Side-chain swaps in a minibinder against an ArsR-type protein

The target is the HTH arsR-type domain-containing protein of Bacillus coahuilensis.

Target sequence: MVETIQNDAFFALGDPTRRKILELLVLSEHSIASLCTYFEHVSRTAVVKHLGVLKKAKLVQSRKQGRESVYSINGEPFEGIADWIQTFEPFWNEKLDSLEDYLQSMKENE

Starting binder sequence: SSKKEKLARLLRELREVEIIVSLLTLQVNFRKASGTATPEFMRFAEAALARARRVEAEVLEFIEELKQ

The two are predicted to dock like this:
């Protein structure tokens, strides 16, 4: 459950376009059309798919504003600070420990 | 060869760390913008980012040594 949520966010951030979308949404909300103006070689269909991945990971949310869907950062995962640290820290330590251990292994075998 | 495969794994794990650094940085920026960056959170984030910077520097230095 908690590990699944972390893995969904990790997967969501594996794509540079999705990372850029998140950076834009931290600054302000955007419609799909507005987001598309920032990407020369990404189709509208691809942007919609990226937003779907981000929404499934609960990193973004949407609402209707007139006829448009407007996207924003989902504040809920960011508001529970103690719970967020408890969820994130083991995942962070796992990744950092893995990299450090592997680097040491390579140095010892050189 | 085995050396090429080992380097590829090292770079893949470095890329995974860079991804989680991006997630932590996003959280830092959100909390600063929303006024919810408590001292407890910032202490955690600063320590975590400092560790990541040190490990990244060590990996990059090792890669440069392999080019000798």
């Amino acid at each position: 459950m908690v590990e699944t949520i972390q893995n969904d966010a990790f997967f969501a951030l594996g794509d540079p376009t999705r990372r850029k979308i998140l950076e834009l949404l931290v600054l302000s909300e955007h419609s799909i059309a507005s987001l598309c103006t920032y990407f020369e070689h990404v189709s509208r269909t691809a942007v919609v798919k990226h937003l779907g991945v981000l929404k499934k990971a609960k990193l973004v949310q949407s609402r209707k504003q007139g006829r448009e869907s407007v996207y924003s950062i989902n504040g809920e995962p960011f508001e529970g600070i103690a719970d967020w640290i408890q969820t994130f820290e083991p995942f962070w330590n796992e990744k950092l420990d893995s990299l450090e251990d592997y680097l040491q292994s390579m140095k010892e075998n050189e | 060869s085995s050396k090429k495969e080992k380097l590829a794994r090292l770079l893949r794990e470095l890329r995974e760390v860079e991804i989680i650094v991006s997630l932590l940085t996003l959280q830092v920026n959100f909390r600063k913008a929303s006024g919810t960056a408590t001292p407890e959170f910032m202490r955690f984030a600063e320590a975590a980012l400092a560790r990541a910077r040190r490990v990244e520097a060590e990996v990059l230095e090792f890669i440069e040594e392999l080019k000798q």

All structures and binding effects here are computed predictions, not measurements.

The first variant is R9Y/Q27M/T36Y. In the starting binder, our baseline, Arg9 rests on target Tyr102, Gln27 lies against target Phe78 and Trp84, and loop residue Thr36 grazes target Ile81. Carrying these swaps, the binder forms a predicted interaction that roughly matches the baseline's, so they are not kept. In a shifted pose, Tyr9 still meets Tyr102, Met27 touches target Ala82 and Ile85, and Tyr36 has no lasting partner. Gains and losses may cancel.

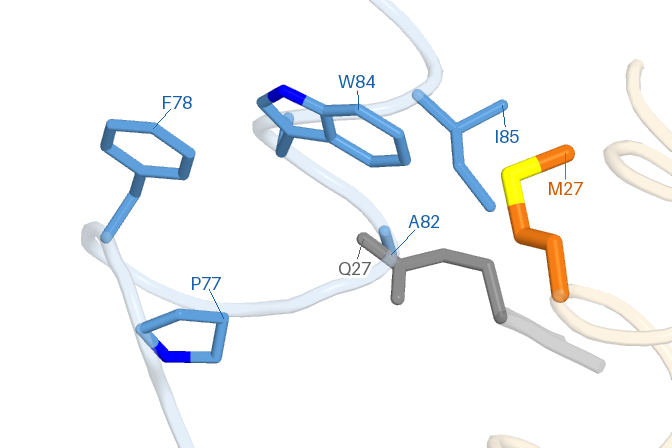
Q27M near target Phe78, Ala82, Trp84 and Ile85, with the old side chain gray, the new one orange and target residues blue. Dashes in these pictures mark polar contacts in a single prediction; the text follows the consensus of the predictions, so the two can differ.

R51Y changes a second-helix arginine that touches target Leu96, hydrogen-bonds to Asn93 and forms salt bridges with Asp97 and Glu100. Once it is introduced, the modelled interaction weakens. Tyr51 keeps Leu96 and hydrogen-bonds to both acids, but a neutral side chain probably cannot replace the charge attraction.

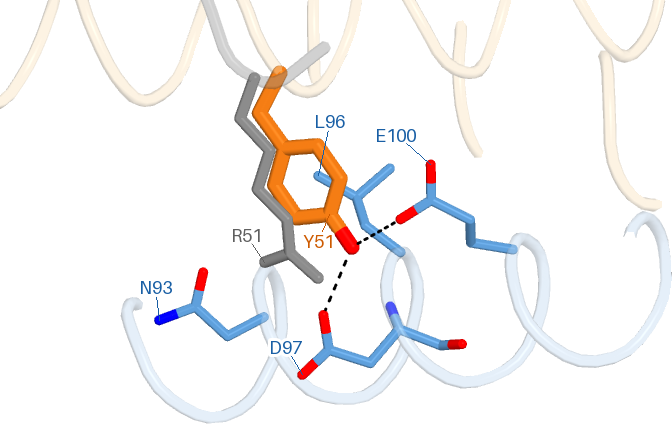
R51Y beside target Asn93, Leu96, Asp97 and Glu100.

Next comes L24R/Q27R/V55I. On the binder's first helix, Leu24 contacts target Trp84, Phe88 and Trp92, and Gln27 contacts Phe78 and Trp84; on the second, Val55 meets target Leu96, Leu99 and Glu100. This mutant is predicted to bind more avidly and becomes the baseline. The pose shifts, and both arginines form salt bridges with target Glu89. Arg24 also lies on Trp92 and hydrogen-bonds to target Asn93, Arg27 hydrogen-bonds to target Gln86, and Ile55 keeps valine's partners. The new polar network plausibly helps, though no swap is tested alone.

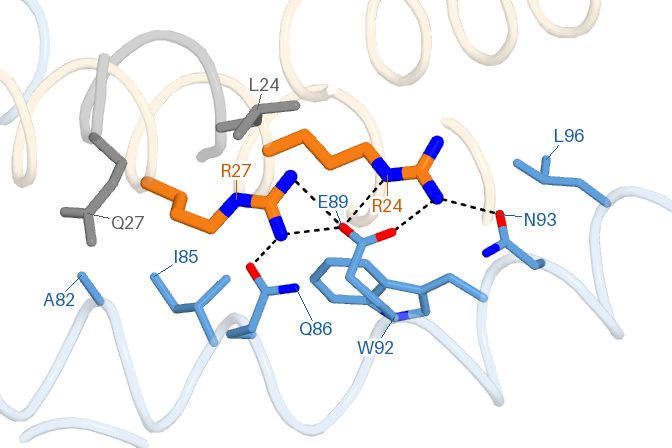
Q27R and L24R with target Gln86, Glu89, Trp92 and Asn93.

R24F replaces the binder arginine that engages target Glu89, Trp92 and Asn93. Carrying it, the binder forms a far weaker computed interaction than the baseline. The pose moves, Phe24 only brushes target Leu99, and binder Arg27 loses its own bridge to Glu89. Arg24 thus appears to help position the helix.

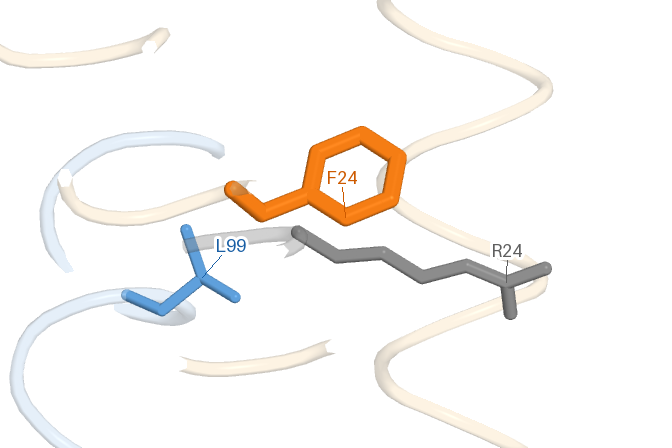
R24F near target Leu99, with the old binder laid onto the new pose.

In K6P/E16P/A52I, the binder gives up Lys6, which skims target Tyr102 and Met106, Glu16, which pairs with target Lys95, and Ala52, which grazes target Leu96. Once these swaps are introduced, the predicted interaction weakens sharply. No reliable pose emerges, so new contacts cannot be assigned. Proline lacks the backbone hydrogen-bond donor a helix needs, so damage to the first helix is a likely cause, although Ile52 may contribute.

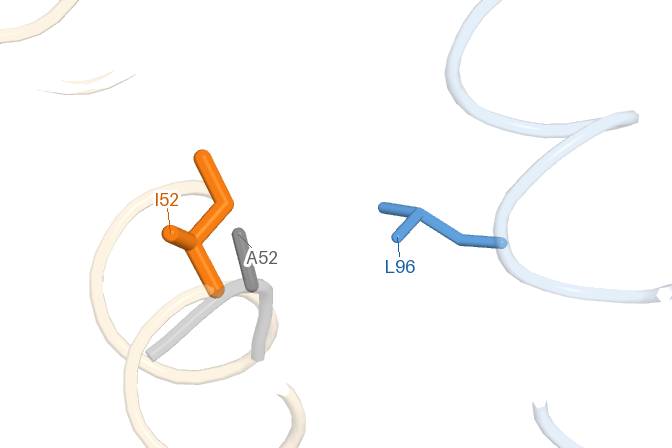
A52I near target Leu96, with the variant laid onto the earlier design's pose.

A33I enlarges a first-helix residue that has no persistent target contact. The mutant is expected to bind about as the baseline does, and is set aside. Ile33 reaches target Phe78, but this added hydrophobic contact seems too peripheral to matter.

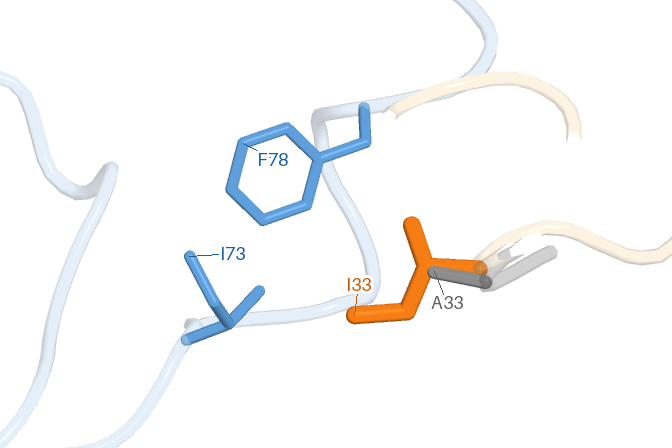
A33I with target Ile73 and Phe78.

L10I/E13W/R51Q alters binder Leu10, which sits against target Tyr102 and Met106, Glu13, which touches target Leu99, and Arg51, the partner of target Asp97 and Glu100. With these swaps, the binder's predicted interaction is far weaker than the baseline's. There is no trustworthy pose to explain why. Losing Arg51's charge would fit the R51Y result, but a branched isoleucine or bulky tryptophan could also spoil the packing.

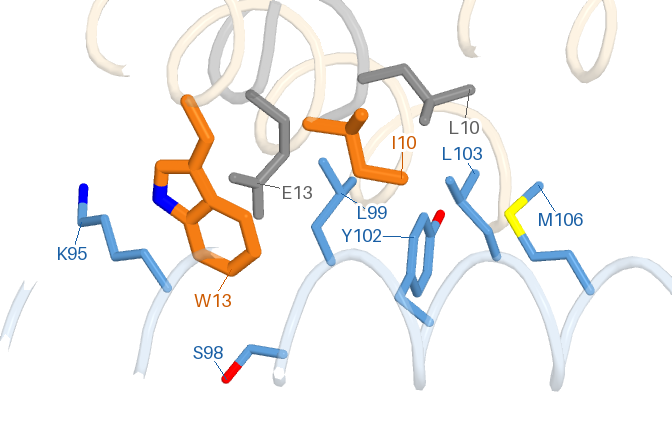
L10I and E13W among target Leu99, Tyr102 and Met106.

Consider I19F/S34R/E65K. Binder Ile19 scarcely reaches target Arg19, Ser34 has no regular partner, and Glu65 sits near the like charge of target Glu110. Once the swaps are made, the computed interaction strengthens, giving a new baseline. Phe19 lies against target Arg19, Arg34 forms a salt bridge with target Glu79, and Lys65 pairs with Glu110. Binder Arg31 also gains a bridge to Glu79, and binder Ser22 a hydrogen bond to target Glu23. Better charge matching and broader packing may both contribute.

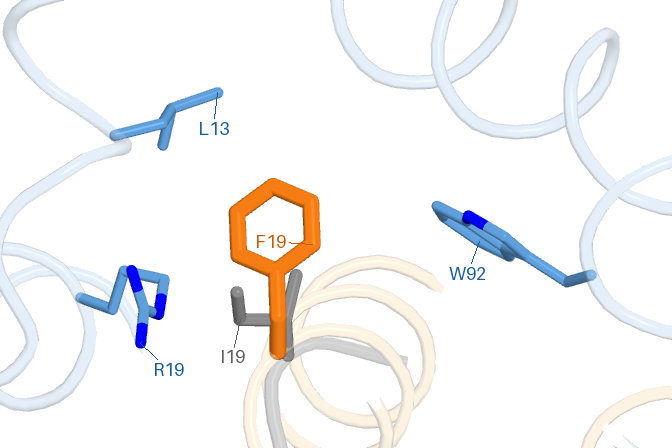
I19F with target Leu13, Arg19 and Trp92.

R9E/L23T/R31Y lies along the binder's first helix. Arg9 touches target Tyr102, Leu23 nestles among target Leu13, Ile85 and Trp92, and Arg31 bridges target Glu79 and Asp83. The mutant is predicted to bind less avidly than the baseline. Glu9 retains Tyr102, but Thr23 loses Leu13, and Tyr31 trades the salt bridges for contact with target Ala82. Either a small polar residue in a greasy site or the missing positive charge could be responsible.

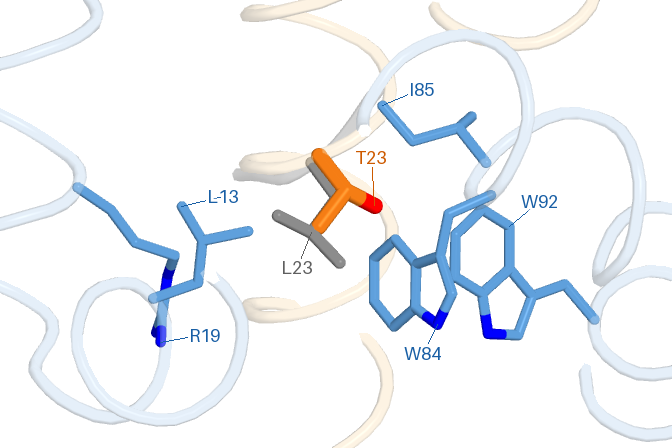
L23T among target Leu13, Ile85 and Trp92.

S22A/R24L/R34E replaces binder Ser22, which hydrogen-bonds to target Arg19 and Glu23, Arg24, which engages target Glu89, Trp92 and Asn93, and Arg34, which pairs with target Glu79. Carrying these swaps, the binder forms a weaker modelled interaction than the baseline. Ala22 and Leu24 still touch Arg19 and Trp92 respectively, while Glu34 merely skims the target. The loss of polar bonds at all three positions is the likely cost.

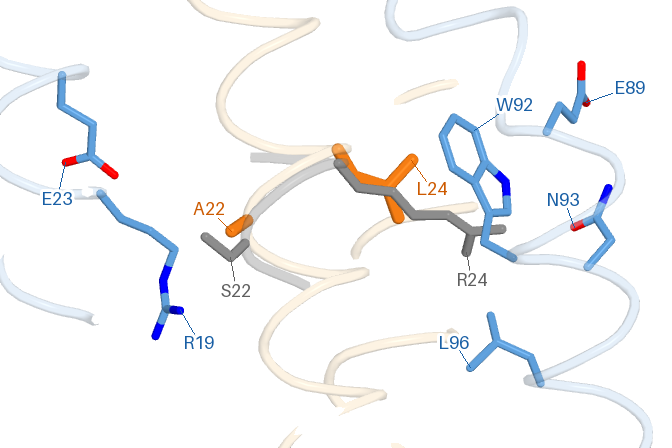
R24L and S22A with target Arg19, Glu23, Glu89, Trp92 and Asn93.

E56K reverses a charge on the binder's second helix, at a position without stable target contact. Once it is introduced, the predicted interaction persists essentially unaltered, and the baseline stands. Lys56 finds no partner either, which probably explains the indifference. Binder Ser22 loses its hydrogen bond to target Glu23 at no evident cost.

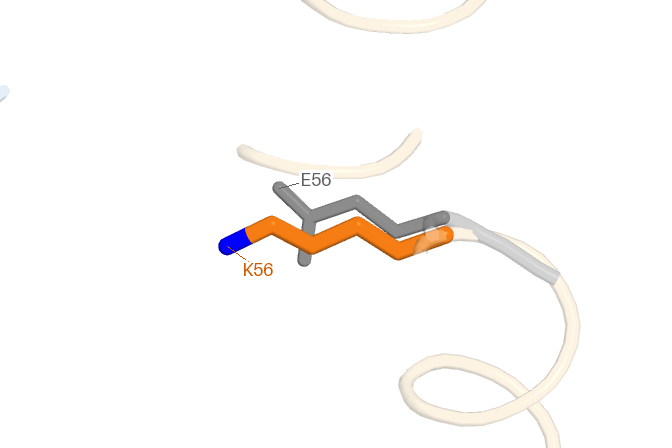
E56K, with no target residue close enough to be drawn.

L26F changes a first-helix leucine that rests against target Leu22 and Glu23. This mutant is expected to bind less avidly than the baseline. Phe26 contacts target Val26 and Phe78 instead, suggesting that the larger, rigid ring does not fit where leucine sat and that its new partners do not compensate.

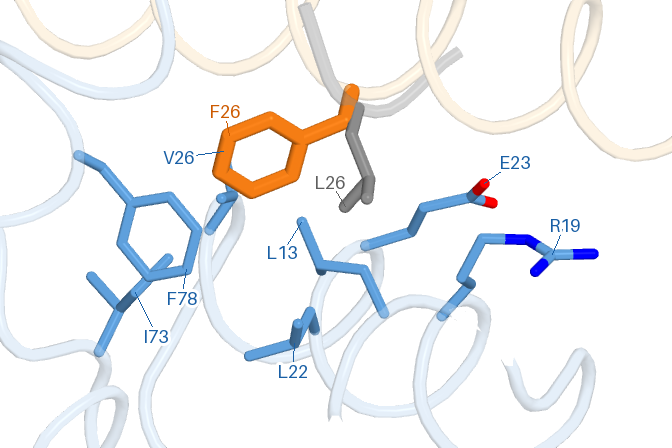
L26F among target Leu22, Glu23, Val26 and Phe78.

R24Q/F41V/E58I removes binder Arg24 from target Glu89, Trp92 and Asn93. It also changes second-helix Phe41, which has no steady partner, and Glu58, which touches target Leu103 and pairs with Lys107. With these swaps, the binder's computed interaction is weaker than the baseline's. Gln24 keeps only Trp92, Ile58 keeps only Leu103, and Val41 stays unengaged. The lost salt bridges probably matter, though their shares cannot be separated.

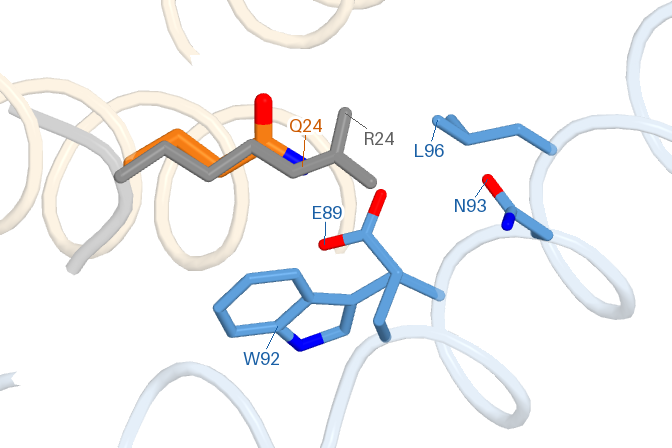
R24Q beside target Glu89, Trp92 and Asn93.

E18D shortens a first-helix acid that makes no consistent target contact. Once it is introduced, the modelled interaction stays about the same, and the swap is not retained. Asp18 does form a salt bridge with target Arg19. Perhaps the cost of shedding water offsets the attraction, but the contacts alone do not explain the result.

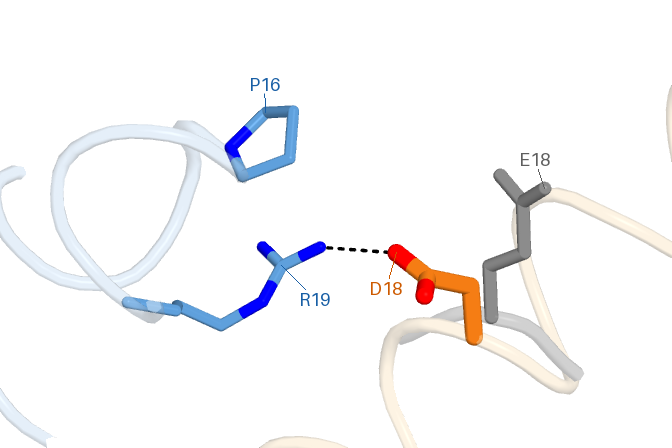
E18D near target Pro16 and Arg19.

In R24Q/R31Y/A48V, the binder loses Arg24, the partner of target Glu89, Trp92 and Asn93, and Arg31, the partner of target Glu79 and Asp83, along with Ala48, which just reaches Glu89. The mutant is predicted to bind less avidly than the baseline. Gln24 and Tyr31 make only glancing contacts, while Val48 settles against Glu89. Nonpolar contact with an acid seems a poor substitute for charge pairing.

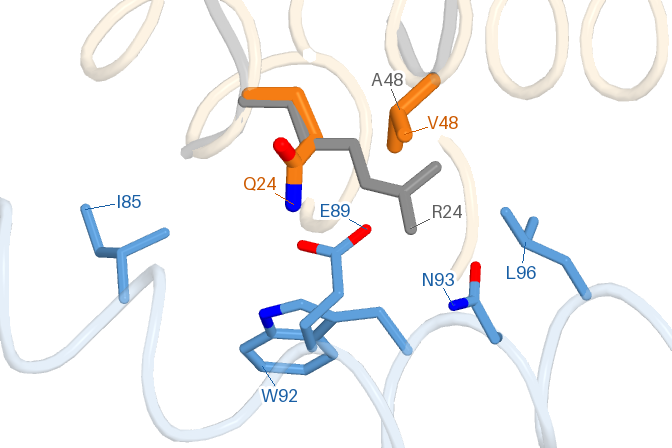
R24Q and A48V with target Ile85, Glu89, Trp92 and Asn93.

R27M replaces the binder arginine that hydrogen-bonds to target Gln86 and forms a salt bridge with Glu89. Carrying it, the binder forms a stronger predicted interaction and becomes the baseline. Met27 lies against target Phe78 and Ala82, and binder Phe30 gains contact with target Val26. With Arg24 already serving Glu89, a flexible hydrophobic chain may be worth more here than another charge. Met27 brought no net gain in the first variant, but there it came with other swaps and without Arg24, so its value may depend on context.

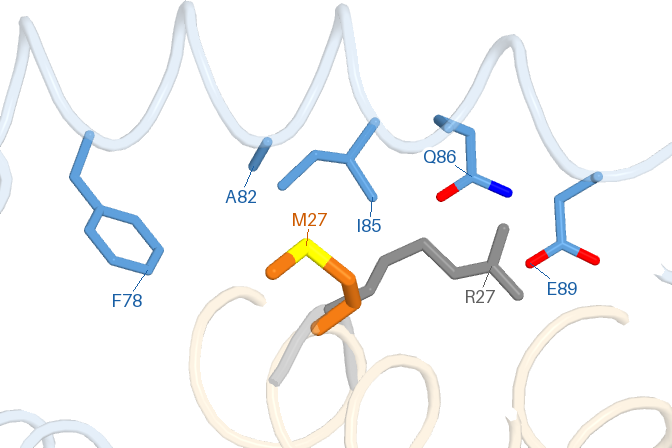
R27M among target Phe78, Ala82, Gln86 and Glu89.

The best design overall carries I19F/L24R/Q27M/S34R/V55I/E65K. It is predicted to bind far better than the start, with a confidently modelled interface.

Final sequence: SSKKEKLARLLRELREVEFIVSLRTLMVNFRKARGTATPEFMRFAEAALARARRIEAEVLEFIEKLKQ

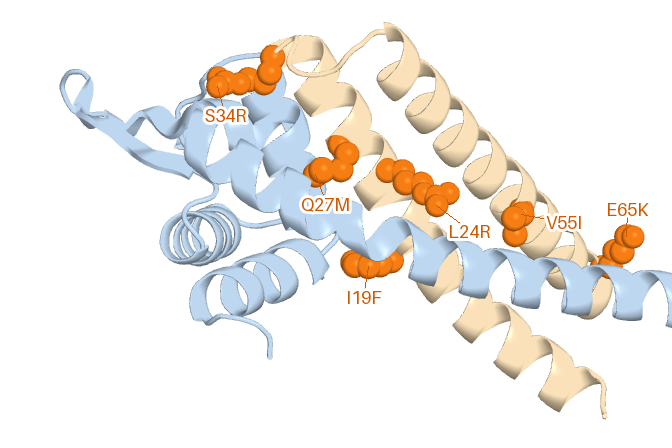
The final complex, with the target pale blue, the binder pale orange and side chains that differ from the start as orange spheres.

Against this target, the predictions favor a long hydrophobic face bordered by matched charges. At one end, binder Leu10, Ile55, Val59 and Phe62 cover the target helix from Leu96 to Met106. In the middle, binder Ile20 and Leu23 meet target Trp92. At the other end, binder Leu26, Met27 and Phe30 gather around target Phe78, with leucine preferred to phenylalanine at 26 and methionine to arginine at 27.

Among the binder's charges, single swaps best support Arg24, facing target Glu89, and Arg51, facing target Asp97 and Glu100. Arg31, facing target Glu79 and Asp83, and Glu58, facing target Lys107, have support only from combined swaps. The same holds for binder Phe19, Arg34 and Lys65, and the salt bridges of the latter two do not persist in the final model. The predictions argue against neutralizing positions 24 and 51, and probably against prolines in the first helix or a small polar residue at 23. They show little reward for extra contacts at 18 or 33, or for reversing the charge at 56.